# Fitting a nanobody to a DUF234 domain protein

How does a binder grip a surface made mostly of loops? The site considered here, on a DUF234 domain-containing protein from Actinomycetes, mixes exposed backbone groups with arginines, asparagines and nonpolar patches rich in proline and alanine. A partner must cover the nonpolar parts while compensating any polar group that it deprives of water.

Target sequence (possibly a single domain of the protein): MERGSAEDGRCPTQWRGRAIEPLIRESLLRLLPDDRWPETETVGGWWNRRNNPEIDLIGADREPVAKAIHFVGSIKWLEDRPFDRHDYDTLARSLPAVPGTDHDTALVAVSRSGSAGNLPLAGQWGPEDMVRAWQG

Starting nanobody: EVQLVESGGGVVQPGGSLRLSCAASGFTISDYDMSWVRQAPGKGPEWVSSISANWDVSLYADSVKGRFTISRDNSKNTLYLQMNSLRPEDTALYYCAKEELRIGGGFDYSSQGTLVTVSS

Predicted structure:
């Protein structure tokens, strides 16, 4: 499903004509190592045949079967508003369905328009990060 | 090595009850999320229920909510599924699964399962 255009000037040119979510995961992978999670070696998605939840971002020590999850996150790239409290609460409520998570699991976001203030995100990435991931 | 052995299936009439058991060996059942999955003849696998290791939460598919109860007995290293108010559409081969933290989702079934037939 095409979600939007990479031509708005806030996306790497390498994204033109491609689905956004896999490219955002590749961007985070290209930005590793991350000092906040120095043992994270892969970033992927997670879903199952249970109908929900689907998780946009899992940072983990390895694939395909991880020993540790380091962060769980959501992508809000095609909306014209910040990642907000409702988005955060939806993400947090999804954790019990995800194996290997607990109450201390770090929550992160990738957002084109930033995040609302005072959300307890452990990290976030935006357009500058995505551009940087594809330079070089 | 990890082994999961299901039992308790059988033939029952609609409205009946069964309790399935899943005896685990090679790991401690309370350390992992555990699931029941079923597969009706000619259909793909359908998730039924899960019990979390870290969240004290049990989850159910909408089709079984209110009728089925997942539980475990840590002293026997055994997972259970109590199935009440059974319907013909519950007919399936039932498996338990140890949930792995698999990037990209999914799980494999490596046990024989236990057959539940609900027929009038």
């Amino acid at each position: 499903m095409e979600r939007g255009s990479a031509e708005d000037g806030r996306c790497p040119t390498q994204w033109r004509g491609r689905a956004i979510e896999p490219l955002i995961r590749e961007s985070l992978l290209r930005l590793l190592p991350d000092d906040r999670w120095p043992e994270t070696e892969t970033v992927g998605g997670w879903w199952n045949r249970r109908n929900n939840p689907e998780i946009d971002l899992i940072g983990a020590d390895r694939e395909p079967v991880a020993k540790a999850i380091h962060f769980v996150g959501s992508i809000k790239w095609l909306e014209d508003r910040p990642f907000d409290r409702h988005d955060y609460d939806t993400l947090a409520r999804s954790l019990p369905a995800v194996p290997g998570t607990d109450h201390d699991t770090a929550l992160v976001a990738v957002s084109r328009s930033g995040s609302a203030g005072n959300l307890p995100l452990a990290g976030q990435w935006g357009p500058e990060d995505m551009v940087r991931a594809w330079q070089g | 090595e990890v082994q999961l052995v299901e039992s308790g299936g059988g033939v029952v009439q609609p409205g009946g009850s069964l309790r399935l058991s899943c005896a685990a060996s090679g790991f401690t059942i309370s350390d992992y999320d555990m699931s029941w999955v079923r597969q009706a003849p000619g259909k793909g696998p359908e998730w039924v229920s899960s019990i979390s290791a870290n969240w004290d939460v049990s989850l159910y598919a909408d089709s079984v909510k209110g009728r089925f109860t997942i539980s475990r007995d840590n002293s026997k290293n055994t997972l259970y599924l109590q199935m009440n108010s059974l319907r013909p559409e519950d007919t399936a081969l039932y498996y338990c699964a140890k949930e792995e933290l698999r990037i990209g989702g999914g799980f494999d079934y490596s046990s024989q399962g236990t057959l539940v037939t609900v027929s009038s």

All structures and outcomes come from comparing computed models, and nothing is measured. Numbering runs sequentially along each chain, without an antibody scheme. Each variant is made from the best design so far, called the parent.

## 1. E99D

Once E99D is introduced at the base of CDR3, the predicted interaction with the target strengthens greatly. Binder Glu99 rests against target Pro99. Aspartate, one methylene shorter, keeps that contact and adds a salt bridge to target Arg49, presumably because its carboxylate is better placed. The binder's framework Trp47 also moves from target Arg50 to Asn51. E99D is carried forward.

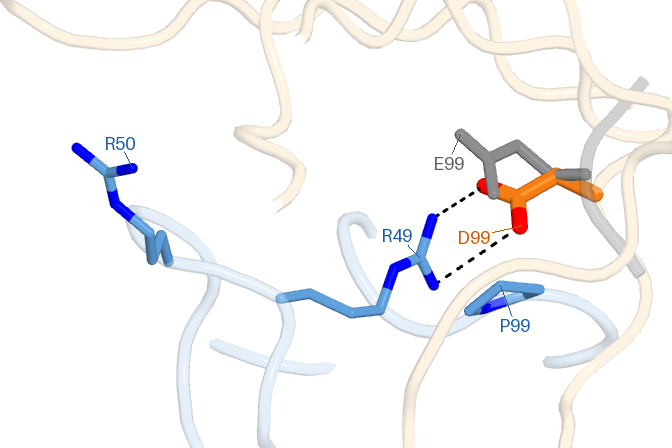
E99D beside target Arg49, Arg50 and Pro99, with the old side chain gray, the new one orange and target residues blue. Here and below, any dashes link polar atoms that lie close in one sampled model; the text counts only contacts that most of the models share.

## 2. W55F

When W55F is introduced in CDR2, the modelled complex is far weaker. Binder Trp55 lies against target Leu95, Pro96, Thr101, Asp102 and His103, and hydrogen bonds to the backbone and side chain of Thr101. The variant cannot be placed reliably. Phenylalanine is smaller and lacks the indole NH, so aromatic character alone appears insufficient.

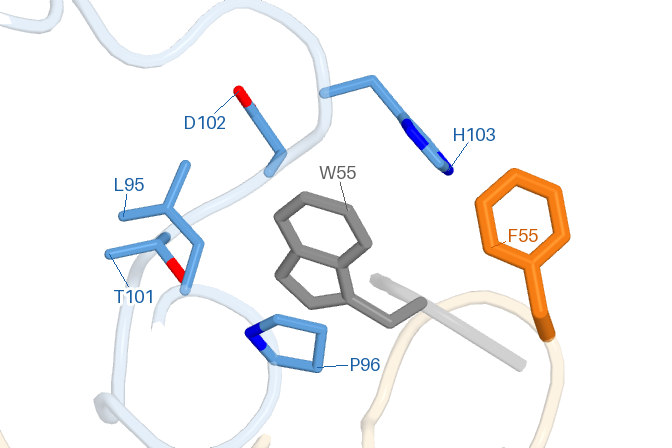
W55F laid onto the parent's pose, with target Leu95, Pro96, Thr101, Asp102 and His103.

## 3. D99I

Carrying D99I, the binder is predicted to bind much less well than the parent. Isoleucine still meets target Pro99 but cannot pair with Arg49, and binder Trp47 loses target Asn51. Binder Leu101 trades packing against target Ile58 for Ala66. Nonpolar contact seems a poor replacement for the salt bridge.

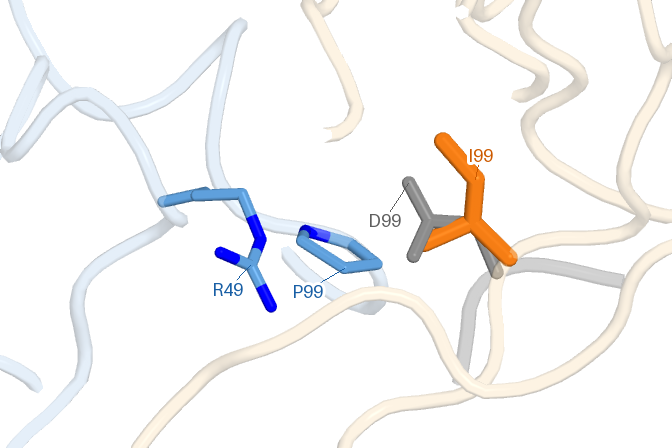
D99I with target Arg49 and Pro99.

## 4. D99Q

As far as predicted binding goes, D99Q is strongly detrimental. Glutamine retains target Pro99, but the salt bridge disappears, along with the contact between binder Trp47 and target Asn51. Taken together, glutamate, isoleucine and glutamine suggest that this position needs both negative charge and short reach.

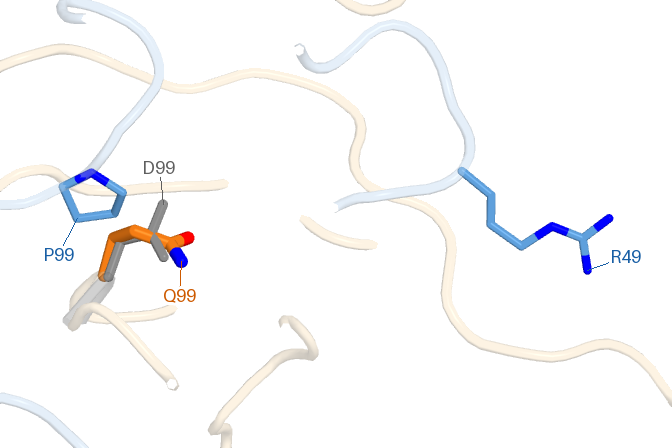
D99Q with target Arg49 and Pro99.

## 5. I103L

Once I103L is introduced in CDR3, the computed interaction weakens sharply. Binder Ile103 contacts target Ile58 and Glu63, while its backbone hydrogen bonds to that of Pro64. The variant has no dependable placement, and the parent's contacts do not explain so large a response to an isomeric side chain.

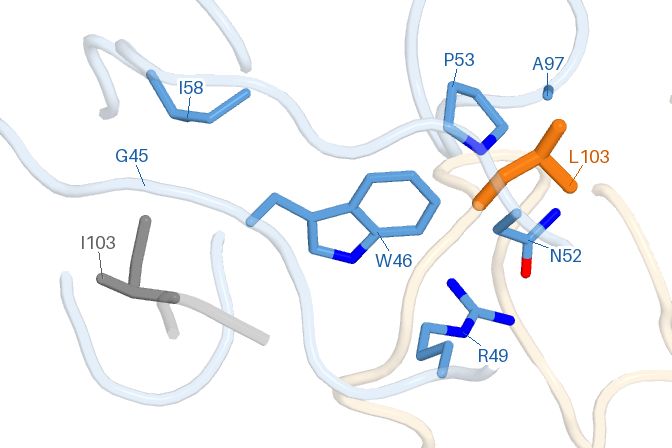
I103L laid onto the parent's pose, with target residues including Gly45, Trp46 and Ile58.

## 6. L59I

When L59I is introduced on the strand leaving CDR2, the predicted complex is much weaker. Binder Leu59 touches target Pro96 and Ala97, whereas isoleucine reaches only Ala97. Branching nearer the backbone may fit this helical patch less well, though the small contact change hardly accounts for the size of the loss.

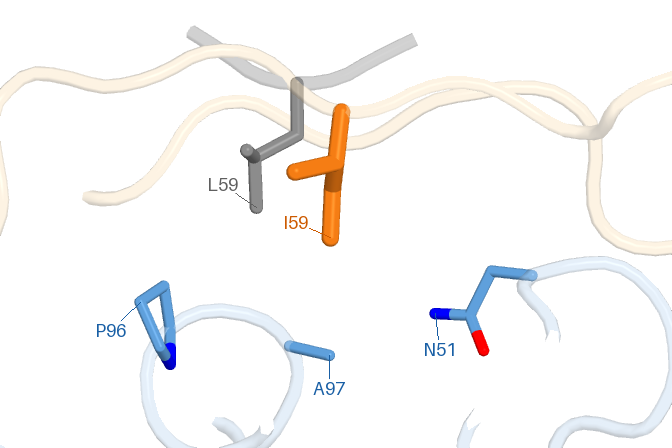
L59I with target Asn51, Pro96 and Ala97.

## 7. L101V

Carrying L101V in CDR3, the binder is impaired in predicted binding relative to the parent. Binder Leu101 sits among target Trp46, Ile58, Ile69 and Pro99 and makes a backbone hydrogen bond with Ala66. Valine preserves most of this and adds packing against Ala66, but no longer reaches Ile58. It probably fills this hydrophobic cluster less completely.

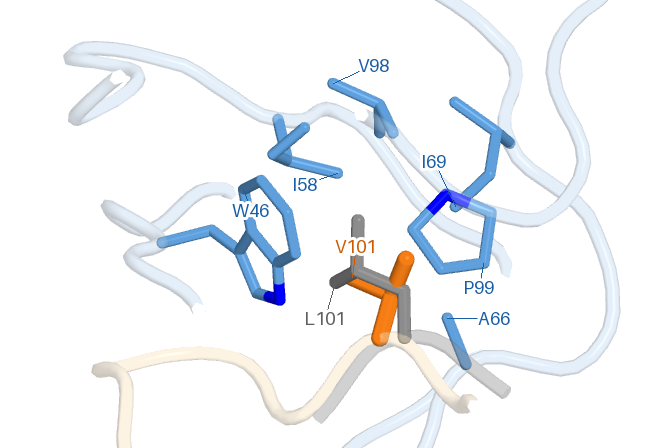
L101V with target Trp46, Ile58, Ala66, Ile69 and Pro99.

## 8. S35R

For modelled binding, S35R is highly detrimental. Binder Ser35, just after CDR1, makes no consistent contact with the target. Arginine only grazes target Pro99, the binder shifts, and its Trp47 loses target Asn51. A long cationic side chain may be hard to accommodate close to target Arg49.

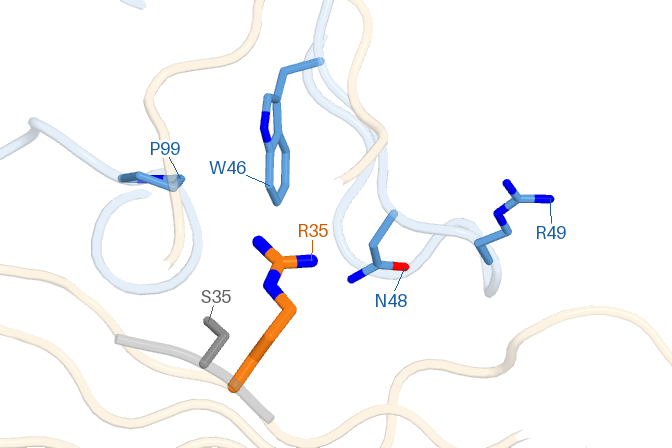
S35R with target Trp46, Asn48, Arg49 and Pro99.

## 9. S52F

Once S52F is introduced in CDR2, the interaction is expected to weaken greatly. Binder Ser52 just brushes target Pro96, and with phenylalanine the bound arrangement becomes uncertain. There may be no room for a ring, since a light contact need not mean an empty cavity.

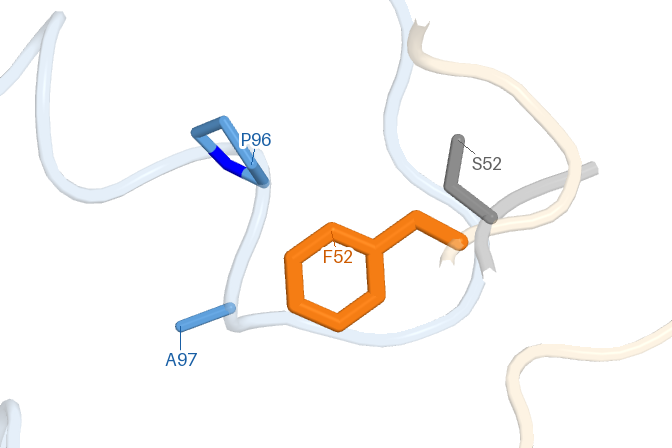
S52F with target Pro96 and Ala97.

## 10. D108L

When D108L is introduced near the end of CDR3, the computed complex is far weaker. Binder Asp108 has only marginal contact with target Val65, and the variant finds no convincing position. The contacts leave this unexplained, although the aspartate might help to shape the loop.

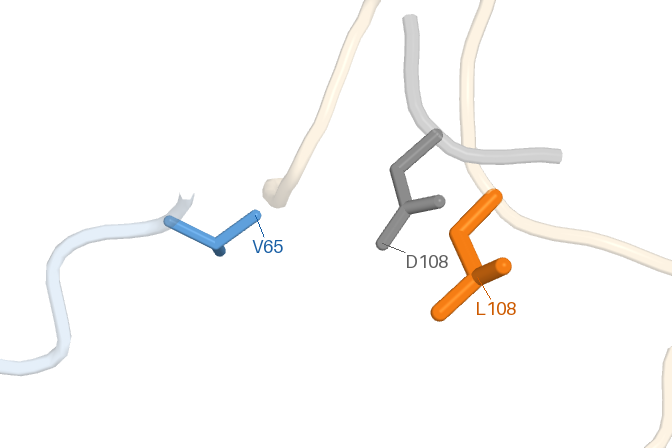
D108L laid onto the parent's pose, with target Val65.

## 11. L101D

Carrying L101D, the binder is predicted to be severely impaired. No reliable complex emerges. In the parent's arrangement, aspartate would put a charge among target Trp46, Ile58, Ile69 and Pro99, probably shedding water without gaining an ionic partner. This fits the milder penalty for valine, which remains nonpolar.

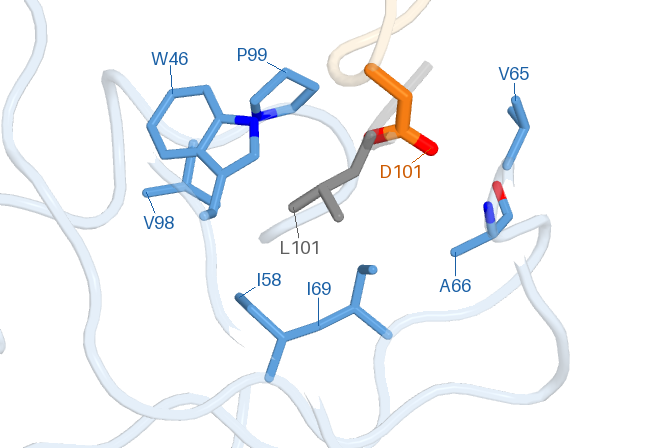
L101D laid onto the parent's pose, with target Trp46, Ile58, Ile69 and Pro99.

## 12. G104L

As far as computed binding goes, G104L is very detrimental. The backbone of binder Gly104, in CDR3, hydrogen bonds with target Gly45, Trp47 and Asn48. The leucine variant cannot be positioned with confidence. So close an approach of the main chain probably leaves no space for a bulky side chain.

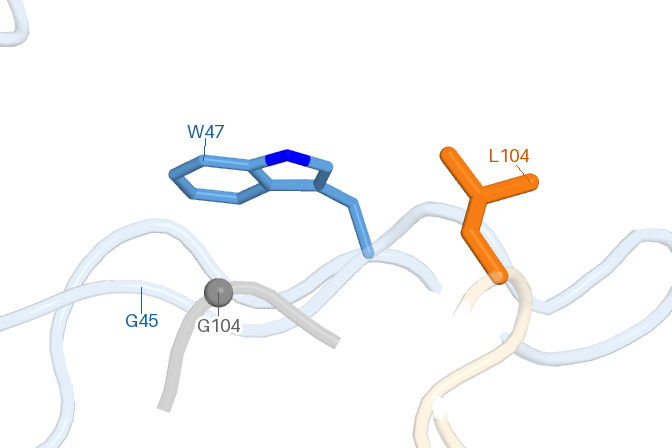
G104L laid onto the parent's pose, with target Gly45 and Trp47.

## 13. D33W

Once D33W is introduced in CDR1, the predicted interaction weakens. Binder Asp33 hydrogen bonds to the backbone of target Gly100, whereas tryptophan spreads across target Pro96, Ala97, Val98 and Pro99. Elsewhere, binder Trp47, Glu100 and Ile103 lose target Asn51, Val65 and Glu63, respectively. The rigid indole seems to win local contact at the expense of the wider interface.

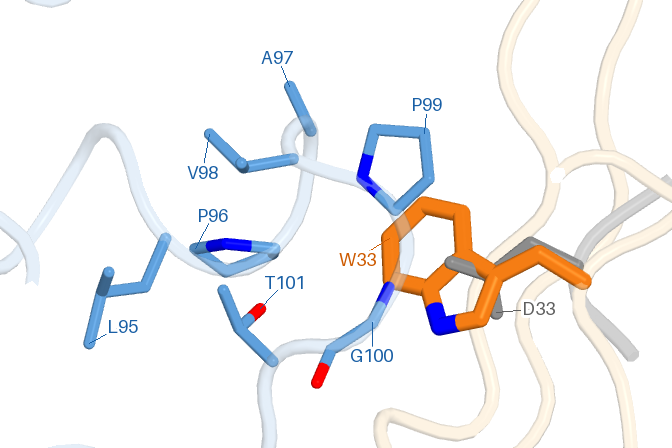
D33W with the target stretch from Leu95 to Thr101.

## 14. G106Y

When G106Y is introduced in CDR3, the modelled complex is much weaker. Binder Gly106 skims target Trp47, Asn48 and Arg49, and tyrosine leaves the binding mode unresolved. Its ring may crowd this target loop, or CDR3 may need glycine's conformational freedom.

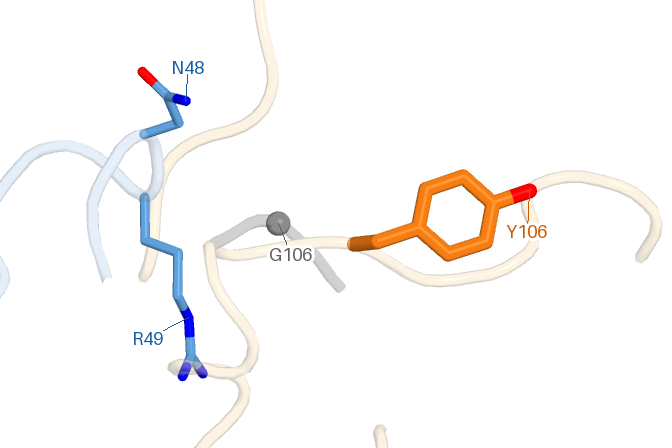
G106Y laid onto the parent's pose, with target Asn48 and Arg49.

## 15. G106A

Carrying G106A, the binder falls far below the parent in predicted binding. It shifts on the target, and Ala106 makes no lasting contact. Because even a methyl group is costly, the position probably depends on very close clearance or on backbone angles that favor glycine.

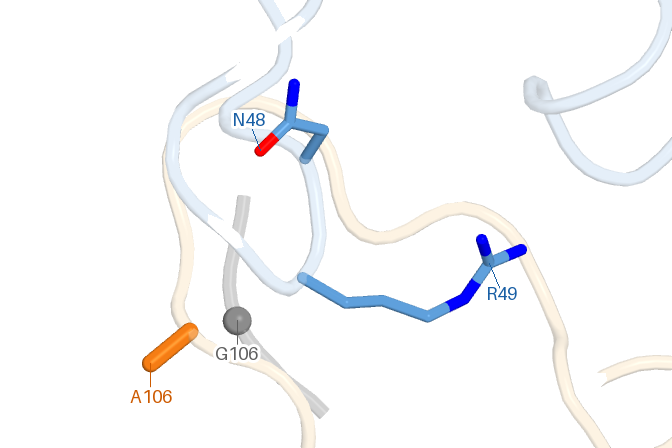
G106A with target Asn48 and Arg49.

## 16. D33M

For predicted binding, D33M is beneficial. Methionine gives up the hydrogen bond to target Gly100 and settles against Ala97 and Pro99, with none of the losses elsewhere seen with tryptophan. A flexible, unbranched side chain can apparently cover this nonpolar patch without disturbing its neighbors. D33M joins E99D in the parent.

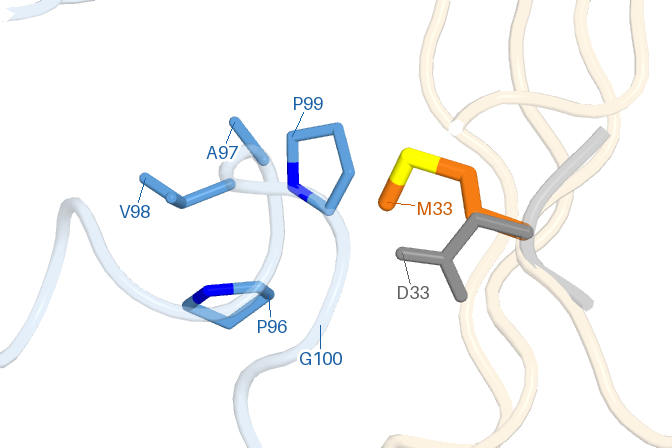
D33M with the target stretch from Pro96 to Gly100.

## 17. L59Y

Once L59Y is introduced, the computed interaction weakens greatly. In this parent, binder Leu59 touches target Ala97. Tyrosine adds contact with Pro96 and a hydrogen bond to the Ala97 backbone. However, binder Trp47 leaves target Asn51 and Asn52 for Arg50, and binder Ala61 loses Asn51. As with isoleucine, shape may be the difficulty, here unsettling the adjacent framework contacts.

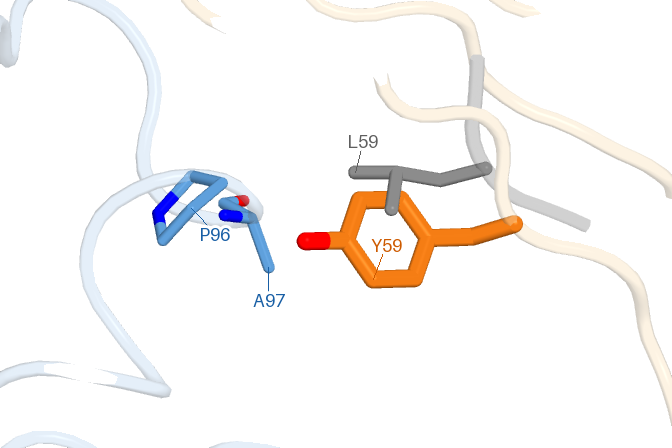
L59Y with target Pro96 and Ala97.

## 18. I103L

When I103L is introduced into the parent that now carries Met33, the predicted complex is about as tight as before. Leucine retains target Ile58, Glu63 and the backbone bond to Pro64, and also touches Gly44. The substitution is not kept. Since leucine fits here, its poor showing in variant 5 may reflect the different parent or uncertainty in the prediction.

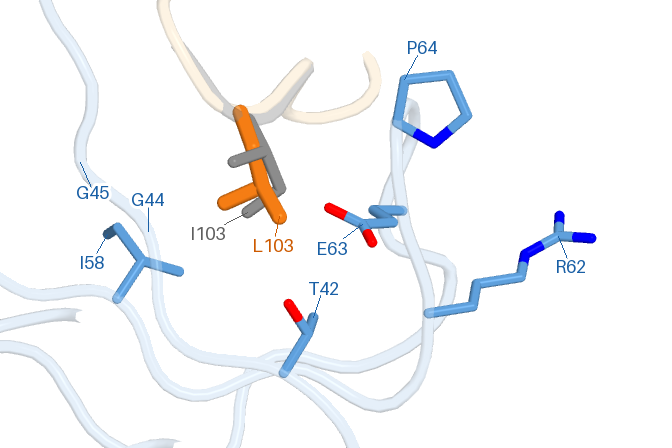
I103L with target Gly44, Ile58, Glu63 and Pro64.

## What the predictions favor

The best design is D33M/E99D, which has a confidently modelled interface and is predicted to bind far better than the starting nanobody.

Final sequence: EVQLVESGGGVVQPGGSLRLSCAASGFTISDYMMSWVRQAPGKGPEWVSSISANWDVSLYADSVKGRFTISRDNSKNTLYLQMNSLRPEDTALYYCAKDELRIGGGFDYSSQGTLVTVSS

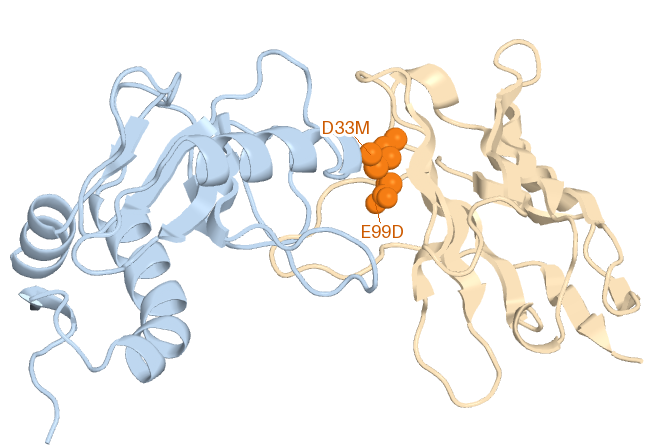
The final complex, with the target pale blue, the binder pale orange and the substituted side chains Met33 and Asp99 as orange spheres.

In the models, CDR3 carries much of the interface. The predictions favor a short acidic side chain at binder position 99, facing target Arg49, and leucine at 101, reaching target Trp46, Ile58 and Ile69. Isoleucine is the safer choice at binder position 103, as leucine matches it in only one parent. Glycine is favored at 104 and 106, where the final binder's backbone hydrogen bonds to the target loop spanning Gly45 to Arg49.

The target stretch from Leu95 to His103 is best served by binder Trp55, which combines broad packing with hydrogen bonding, by leucine at 59, and by a flexible nonpolar residue such as methionine at 33.

The predictions argue against a charge at binder position 101, large side chains at 35 and 52, replacement of Gly104 or Gly106, and leucine at 108. They also disfavor large aromatics at 33 and 59, whose extra local contacts come with losses elsewhere in the interface.